Interviewer: The target is a phage protein from Staphylococcus, or possibly one domain of it.

Its sequence is: MEKNEYIAKYNEYSQLLDATYSQAVAYLLSKYGAVTDDYYKEKSYTRFLNGEIKSISKGKYTRASEGLYCHHISEDKFQNLSDLRFISKFKYSYDVQKKENLVYCDLIEHLILHAIITKESHGQFGVAGLCQMIKPTVIDWYIGEYNPKPAWMQATKARAYLPGILVEKLLIKIDDMLKGIEI

The starting minibinder is: DEAAEARRILETFKRHPPGAEKLLGERGVNFSRLSADDPEGVARSWRVLRLMFSLRELRELARKAEEEE

Predicted complex (target, then binder):
């Protein structure tokens, strides 16, 4: 765990934050490879939209044991694509659930994707996930020094690990990037 | 002098647990992880809060936590 390795890791995140959303997605697809399954099974999704069932069967995409999230690429255009209430209300096309519209990311890359979405949409999308879930988790774990107990959360914290001083530096850069956007 | 204000605000939150937990939790802060008991805990807790809130917001939240009681 050499100091130079963490500085290089920080620089990689910082460069990703400077990218456009499409560039960031392309980088992550190259880094992690294609997502291995659709987010939801199509027949289950159709039956849910028709009111026949009250939940939707998930695909076999998870890499949570590796500390990776599965992000909906279309979150730049739609809100809460995994949320059953939003799916039911807005009848989102199954296209947004297909593996070609998904990307893996670590915890800090997930933070960065939502920050870029917030910037490019001028606060229309990405804000709730950024401000109410992902950023508080990053601060709690890396600045607040909390060690989560569930194994998948431990894997998540370990994969994206940076020293707190570098996490703080990244958070300040995000705040600067979003200055002037009402959120 | 900022260290003294940090401690006072954290002590106010700890003196008014239901209000503070509600108000801070709305922004994703875990109240149980904040400390007003020791200098290191105060410094860490303050750093967490200042990354999420402005000083003006923190003063207002402390005032509101007192009112909730």
């Amino acid at each position: 765990m050499e100091k130079n390795e963490y500085i290089a890791k920080y620089n990689e995140y910082s460069q990703l934050l400077d990218a456009t959303y499409s560039q960031a997605v392309a980088y992550l697809l190259s880094k992690y490879g294609a997502v291995t399954d659709d987010y939801y099974k199509e027949k289950s999704y159709t039956r849910f939209l028709n009111g026949e069932i009250k939940s939707i069967s998930k695909g076999k995409y998870t890499r949570a044991s590796e500390g990776l999230y599965c992000h909906h690429i279309s979150e730049d255009k739609f809100q809460n694509l995994s949320d059953l209430r939003f799916i039911s209300k807005f009848k989102y096309s199954y296209d947004v659930q297909k593996k070609e519209n998904l990307v893996y990311c670590d915890l800090i890359e997930h933070l960065i994707l939502h920050a870029i979405i917030t910037k490019e949409s001028h606060g229309q999308f990405g804000v709730a996930g950024l401000c109410q879930m992902i950023k508080p988790t990053v601060i709690d774990w890396y600045i607040g020094e909390y060690n989560p107990k569930p194994a998948w959360m431990q894997a998540t914290k370990a994969r994206a690990y940076l020293p707190g001083i570098l996490v703080e530096k990244l958070l300040i850069k995000i705040d600067d990037m979003l200055k002037g956007i009402e959120i | 002098d900022e260290a003294a204000e940090a401690r006072r605000i954290l002590e106010t939150f700890k003196r008014h647990p239901p209000g503070a937990e509600k108000l801070l939790g709305e922004r994703g802060v875990n109240f149980s992880r904040l400390s007003a008991d020791d200098p290191e805990g105060v410094a860490r807790s303050w750093r967490v809060l200042r990354l999420m809130f402005s000083l003006r917001e923190l003063r207002e939240l402390a005032r509101k936590a007192e009112e909730e009681e």

Designer: Every structure and outcome here comes from computation, with no affinity measured.

Interviewer: What does R44K do, in the binder's third helix?

Designer: It ranks about the same as the start, which remains the baseline. R44 lies against the target's G144 and E145. The lysine keeps the contact with G144 and forms a salt bridge with E145. Both side chains are long and positive, which probably makes them interchangeable beside this acidic residue.

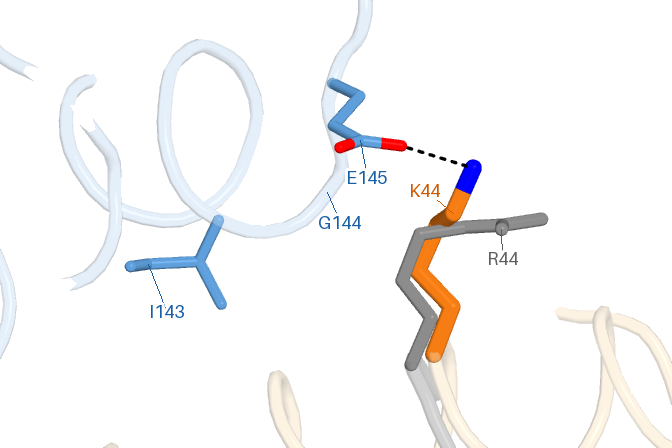
R44K near the target's I143, G144 and E145, with the old side chain in gray, the new one in orange and target residues in blue. The close-ups each come from a single predicted structure, whose polar contacts are dashed; a bond that most other predictions lack is treated as absent in the text.

Interviewer: And R44N, at the same position?

Designer: That variant is predicted to bind far worse. Where arginine reaches G144 and E145, asparagine leaves the binder without a reliable placement. It is shorter and uncharged, so I infer that this position needs reach, positive charge or both.

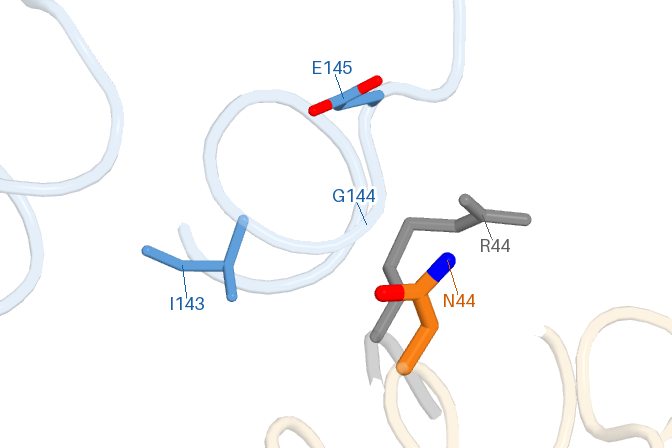
R44N with the target's I143, G144 and E145.

Interviewer: What about E26A, in the second helix?

Designer: Computed binding is essentially unchanged, so the baseline stands. Neither the glutamate nor the alanine keeps up a contact with the target, and removing the negative charge seems to matter little.

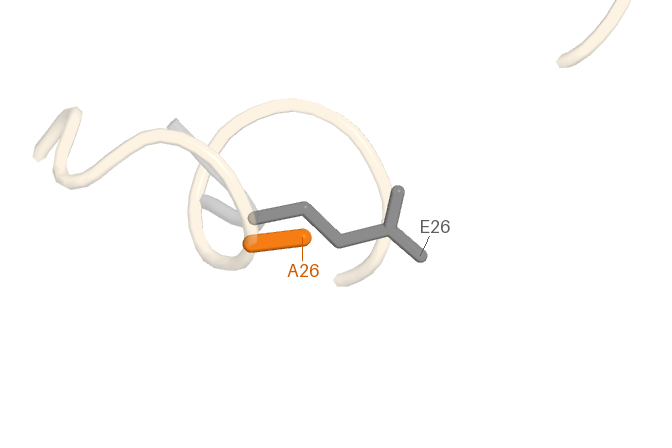
E26A, with no target residue near enough to be drawn.

Interviewer: Suppose R33L, in a binder loop, is combined with R44N.

Designer: The pair ranks far worse. In the baseline, R33 rests against the target's D140 and Y146 and forms a salt bridge with D140, while R44 meets G144 and E145. The variant loses both positive charges, and how it would dock is uncertain. Since R44N causes a large drop on its own, this tells us little about the leucine.

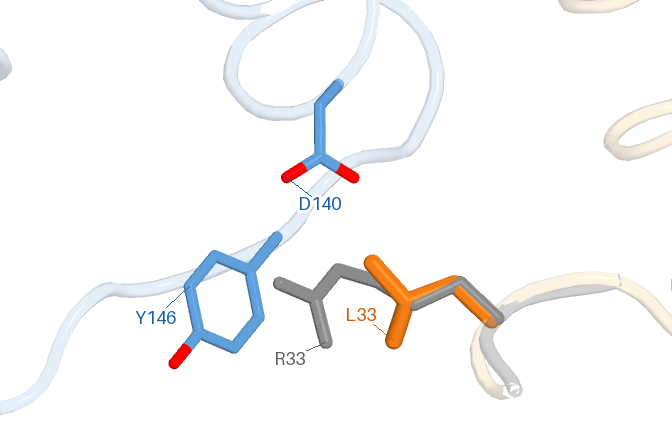
R33L beside the target's D140 and Y146, with the variant overlaid on the earlier design's pose.

Interviewer: How does R33F fare by itself?

Designer: It is expected to reduce affinity sharply, and no dependable pose emerges. A phenylalanine ring could in principle lie against the target's Y146, but it cannot replace arginine's salt bridge with D140. That suggests hydrophobic bulk is not enough here.

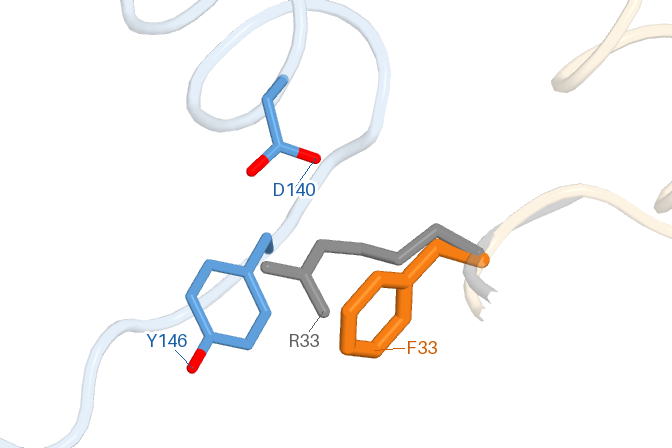
R33F superimposed on the earlier design's pose, with the target's D140 and Y146.

Interviewer: What happens with R44K and M52N together, both in the third helix?

Designer: Computed binding goes up, and this variant becomes the baseline. K44 again touches G144 and pairs with E145. M52 sits against the target's P136 and I139, whereas the smaller, polar N52 only grazes them.

R44K alone makes no real difference, which points to M52N, although I can't tell whether it needs the lysine alongside it. The contacts don't readily explain the gain. Perhaps a shorter side chain lets the helix settle more comfortably against the target.

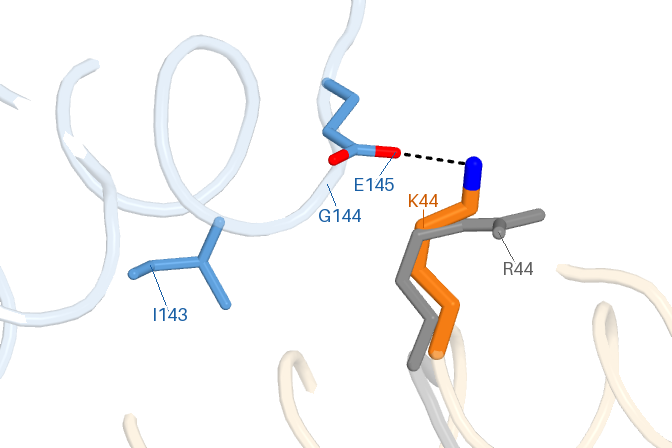
The R44K mutation of this variant, with the target's I143, G144 and E145.

Interviewer: Back in the loop, what does R33D do?

Designer: It ranks far below the new baseline, with no trustworthy model of the complex. Arginine's salt bridge partner is the target's D140, so an aspartate would put a negative charge near another one and lack the length to lie along Y146. Together with R33F, this suggests that the site wants a long, positive side chain.

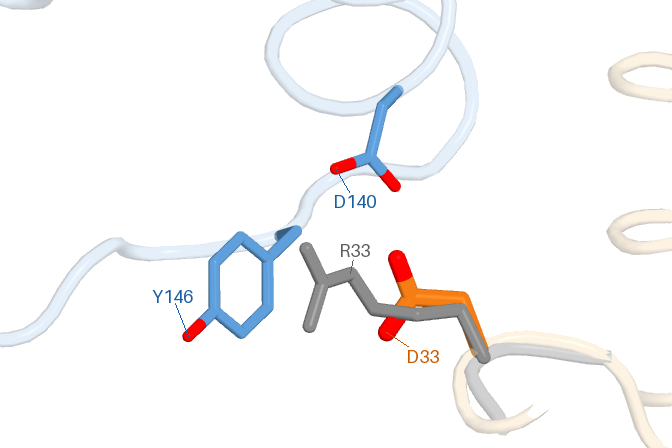
R33D and the target's D140 and Y146, with the variant placed in the earlier design's pose.

Interviewer: And F31L, also in a loop of the binder?

Designer: This one is predicted to bind better, so L31 joins K44 and N52 in the baseline. Neither phenylalanine nor leucine makes a lasting contact with the target, so the contacts offer no explanation. A smaller hydrophobic residue might change how the loop sits and presents nearby R33, but that is conjecture.

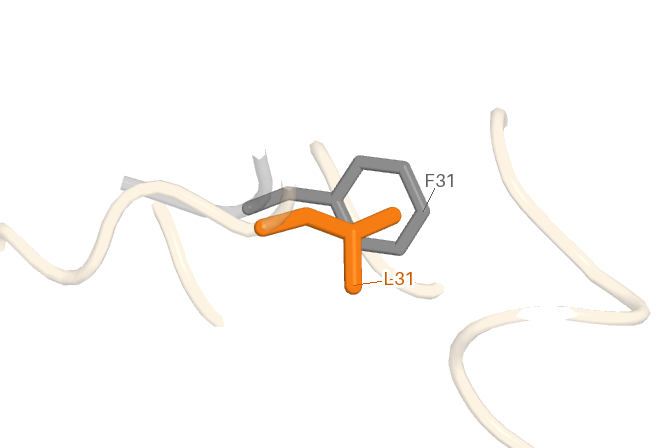
F31L, with no target residue within drawing range.

Interviewer: What comes of pairing A3E, in the first helix, with E26A?

Designer: The ranking hardly moves, and neither mutation is kept. Position 3 has no consistent contact with the target as alanine or glutamate. In this baseline E26 brushes the target's Q132, and A26 does the same. Both positions appear peripheral to the interface.

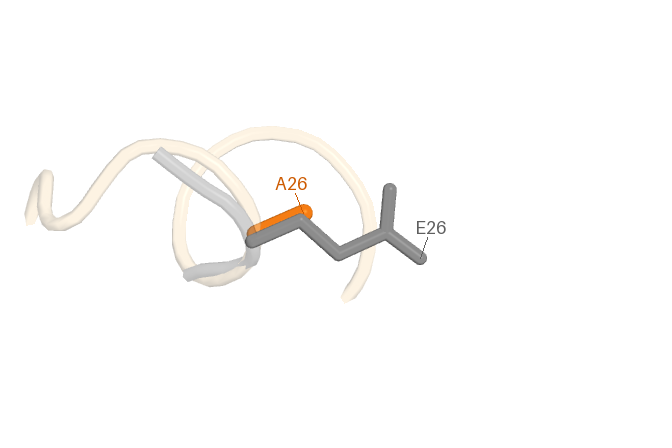
The E26A mutation of this pair, with no target residue close enough to show.

Interviewer: How about N52R?

Designer: Computed binding goes down steeply. N52 makes only light contact with the target's P136 and I139, and with arginine the binder has no well-defined position. A long, positive side chain may be hard to fit beside those nonpolar residues and the target's similarly charged K135. That would agree with the compact asparagine also outranking methionine when K44 is present.

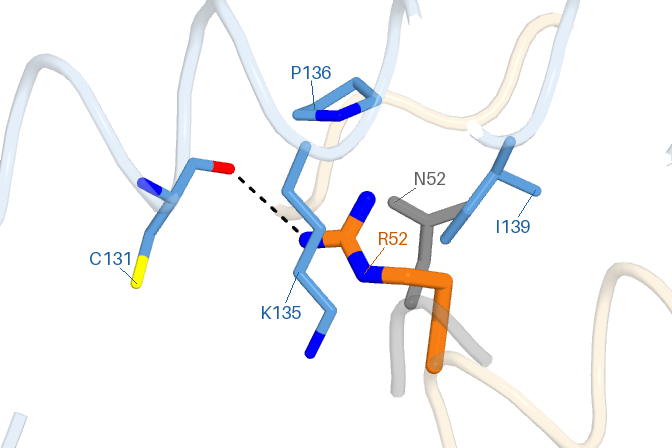
N52R with the target's C131, K135, P136 and I139.

Interviewer: Take R27K, in the second helix, with L51D, in the third.

Designer: Together they are predicted to bind much worse, and the docking becomes uncertain. R27 only skims the target's C131, Q132 and P136. L51 is more involved, nestling against I139, I143 and E168 while its backbone hydrogen bonds to K135. Aspartate would bring a negative charge to the isoleucines and the acidic E168. That makes L51D my suspect, but the two effects aren't separated.

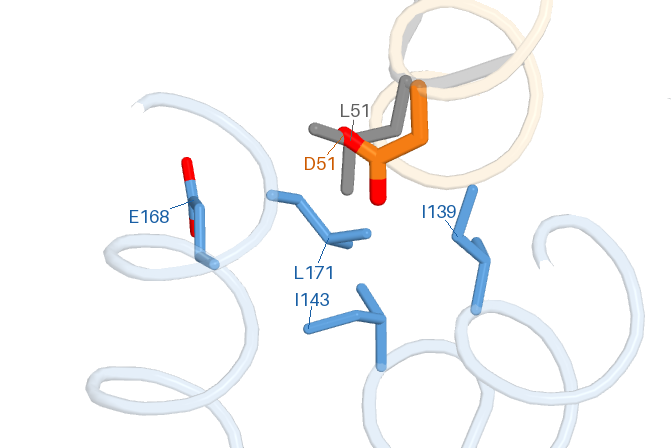
L51D laid over the earlier design's pose, with the target's I139, I143, E168 and L171.

Interviewer: What about G28S, in a loop, with R47N, in the third helix?

Designer: The variant ranks far worse, and its predicted placement can't be relied on. The baseline's G28 lightly touches the target's Q132 and P136, while R47 lies along I143 and forms a salt bridge with E168. Asparagine cannot supply that charge pairing, and serine might crowd the target or disturb a loop shape that glycine allows. Either mutation could be responsible.

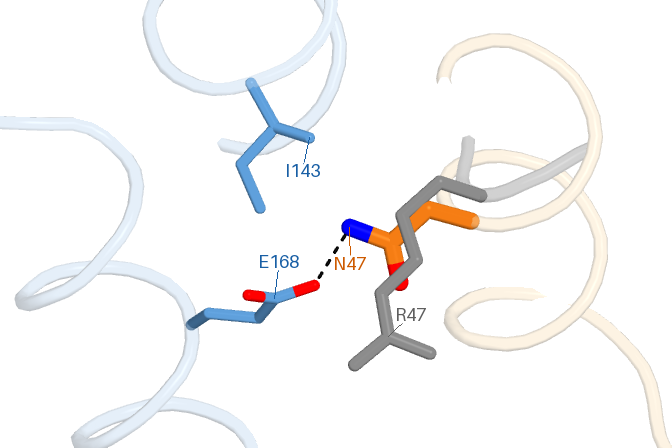
R47N with the target's I143 and E168.

Interviewer: And R27Y combined with V48D, in the third helix?

Designer: A large loss of affinity is expected, with no convincing bound arrangement. V48 normally fits against the target's I139 and I143, a greasy surface where burying an aspartate would be costly. Tyrosine also puts a bulky ring where R27 just reaches C131, Q132 and P136. The aspartate is a plausible cause, though neither mutation appears alone.

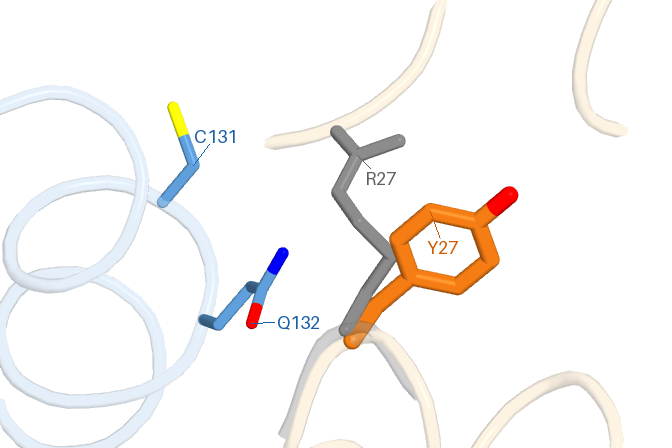
R27Y near the target's C131 and Q132, with the variant set onto the earlier design's pose.

Interviewer: Where does K44Y with L51Q come out?

Designer: It ranks far behind the baseline, and the model leaves its pose unresolved. Tyrosine removes the charge that K44 offers E145 as it rests on G144. Glutamine replaces L51's hydrophobic tip with a polar amide next to I139 and I143. Both changes could hurt, and I can't divide the loss between them.

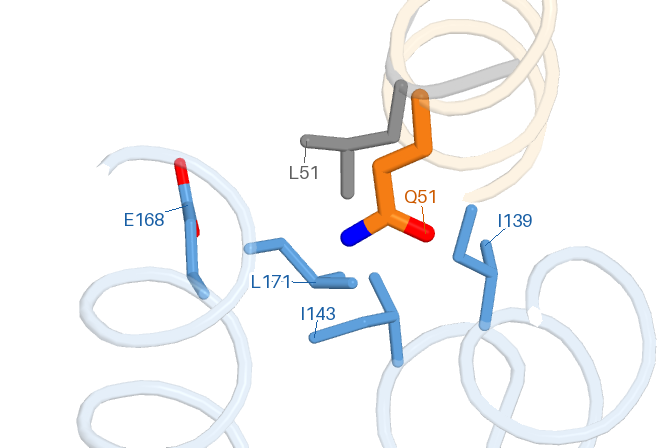
L51Q overlaid on the earlier design's pose, with the target's I139, I143, E168 and L171.

Interviewer: What does E26A do alone on the current baseline?

Designer: Predicted binding stays about level, and the baseline keeps E26. Glutamate and alanine each make just a glancing contact with the target's Q132, so the acidic group seems dispensable.

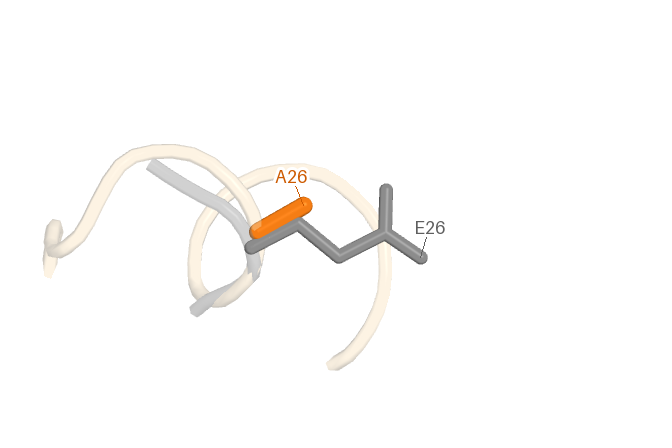
E26A, shown without target residues because none is near enough.

Interviewer: And R27K with L51E?

Designer: Computed binding falls a long way, and no clear pose is found. The baseline has R27 at the fringe by C131, Q132 and P136, and L51 against I139, I143 and E168. Glutamate is longer than aspartate but brings the same charge to that patch, so it probably fits poorly too. R27K accompanies both acidic mutations, however, and can't be ruled out as a cause.

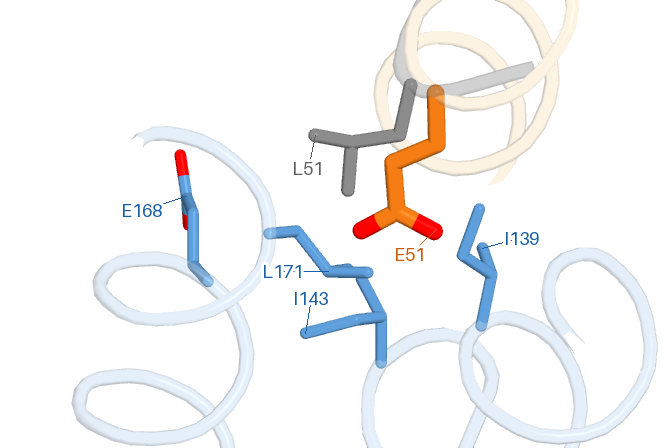
L51E in the earlier design's pose, with the target's I139, I143, E168 and L171.

Interviewer: Which design ranks best overall?

Designer: The one carrying F31L, R44K and M52N. It is predicted to bind far better than the start, and its interface is modelled with confidence.

Its sequence is: DEAAEARRILETFKRHPPGAEKLLGERGVNLSRLSADDPEGVAKSWRVLRLNFSLRELRELARKAEEEE

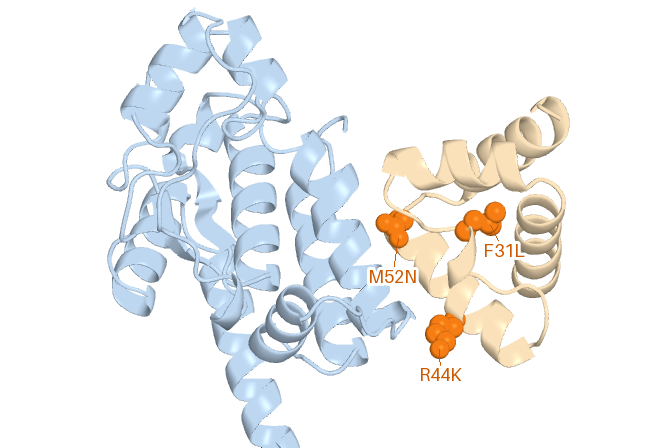
The whole final complex, with the target in pale blue, the binder in pale orange and side chains that differ from the start as orange spheres.

Interviewer: So what does this target want from a binder?

Designer: The predictions favor a hydrophobic center bordered by long, positive side chains. The binder's V48 and L51 cover the target's I139 and I143, and the backbone of L51 hydrogen bonds to K135. Around them, R33 forms a salt bridge with D140 and both hydrogen bonds to and leans on Y146. K44 pairs with E145, and R47 lies across I143 and pairs with E168.

The clearest preferences are arginine at 33, over phenylalanine or aspartate, and lysine or arginine at 44, over asparagine. The predictions also favor keeping R47 and avoiding acidic or polar residues at 48 and 51, though that evidence comes only from paired mutations. At 52 they favor the compact asparagine and strongly disfavor arginine. Leucine is preferred to phenylalanine at 31 despite making no steady contact, while positions 3 and 26 tolerate either alanine or glutamate.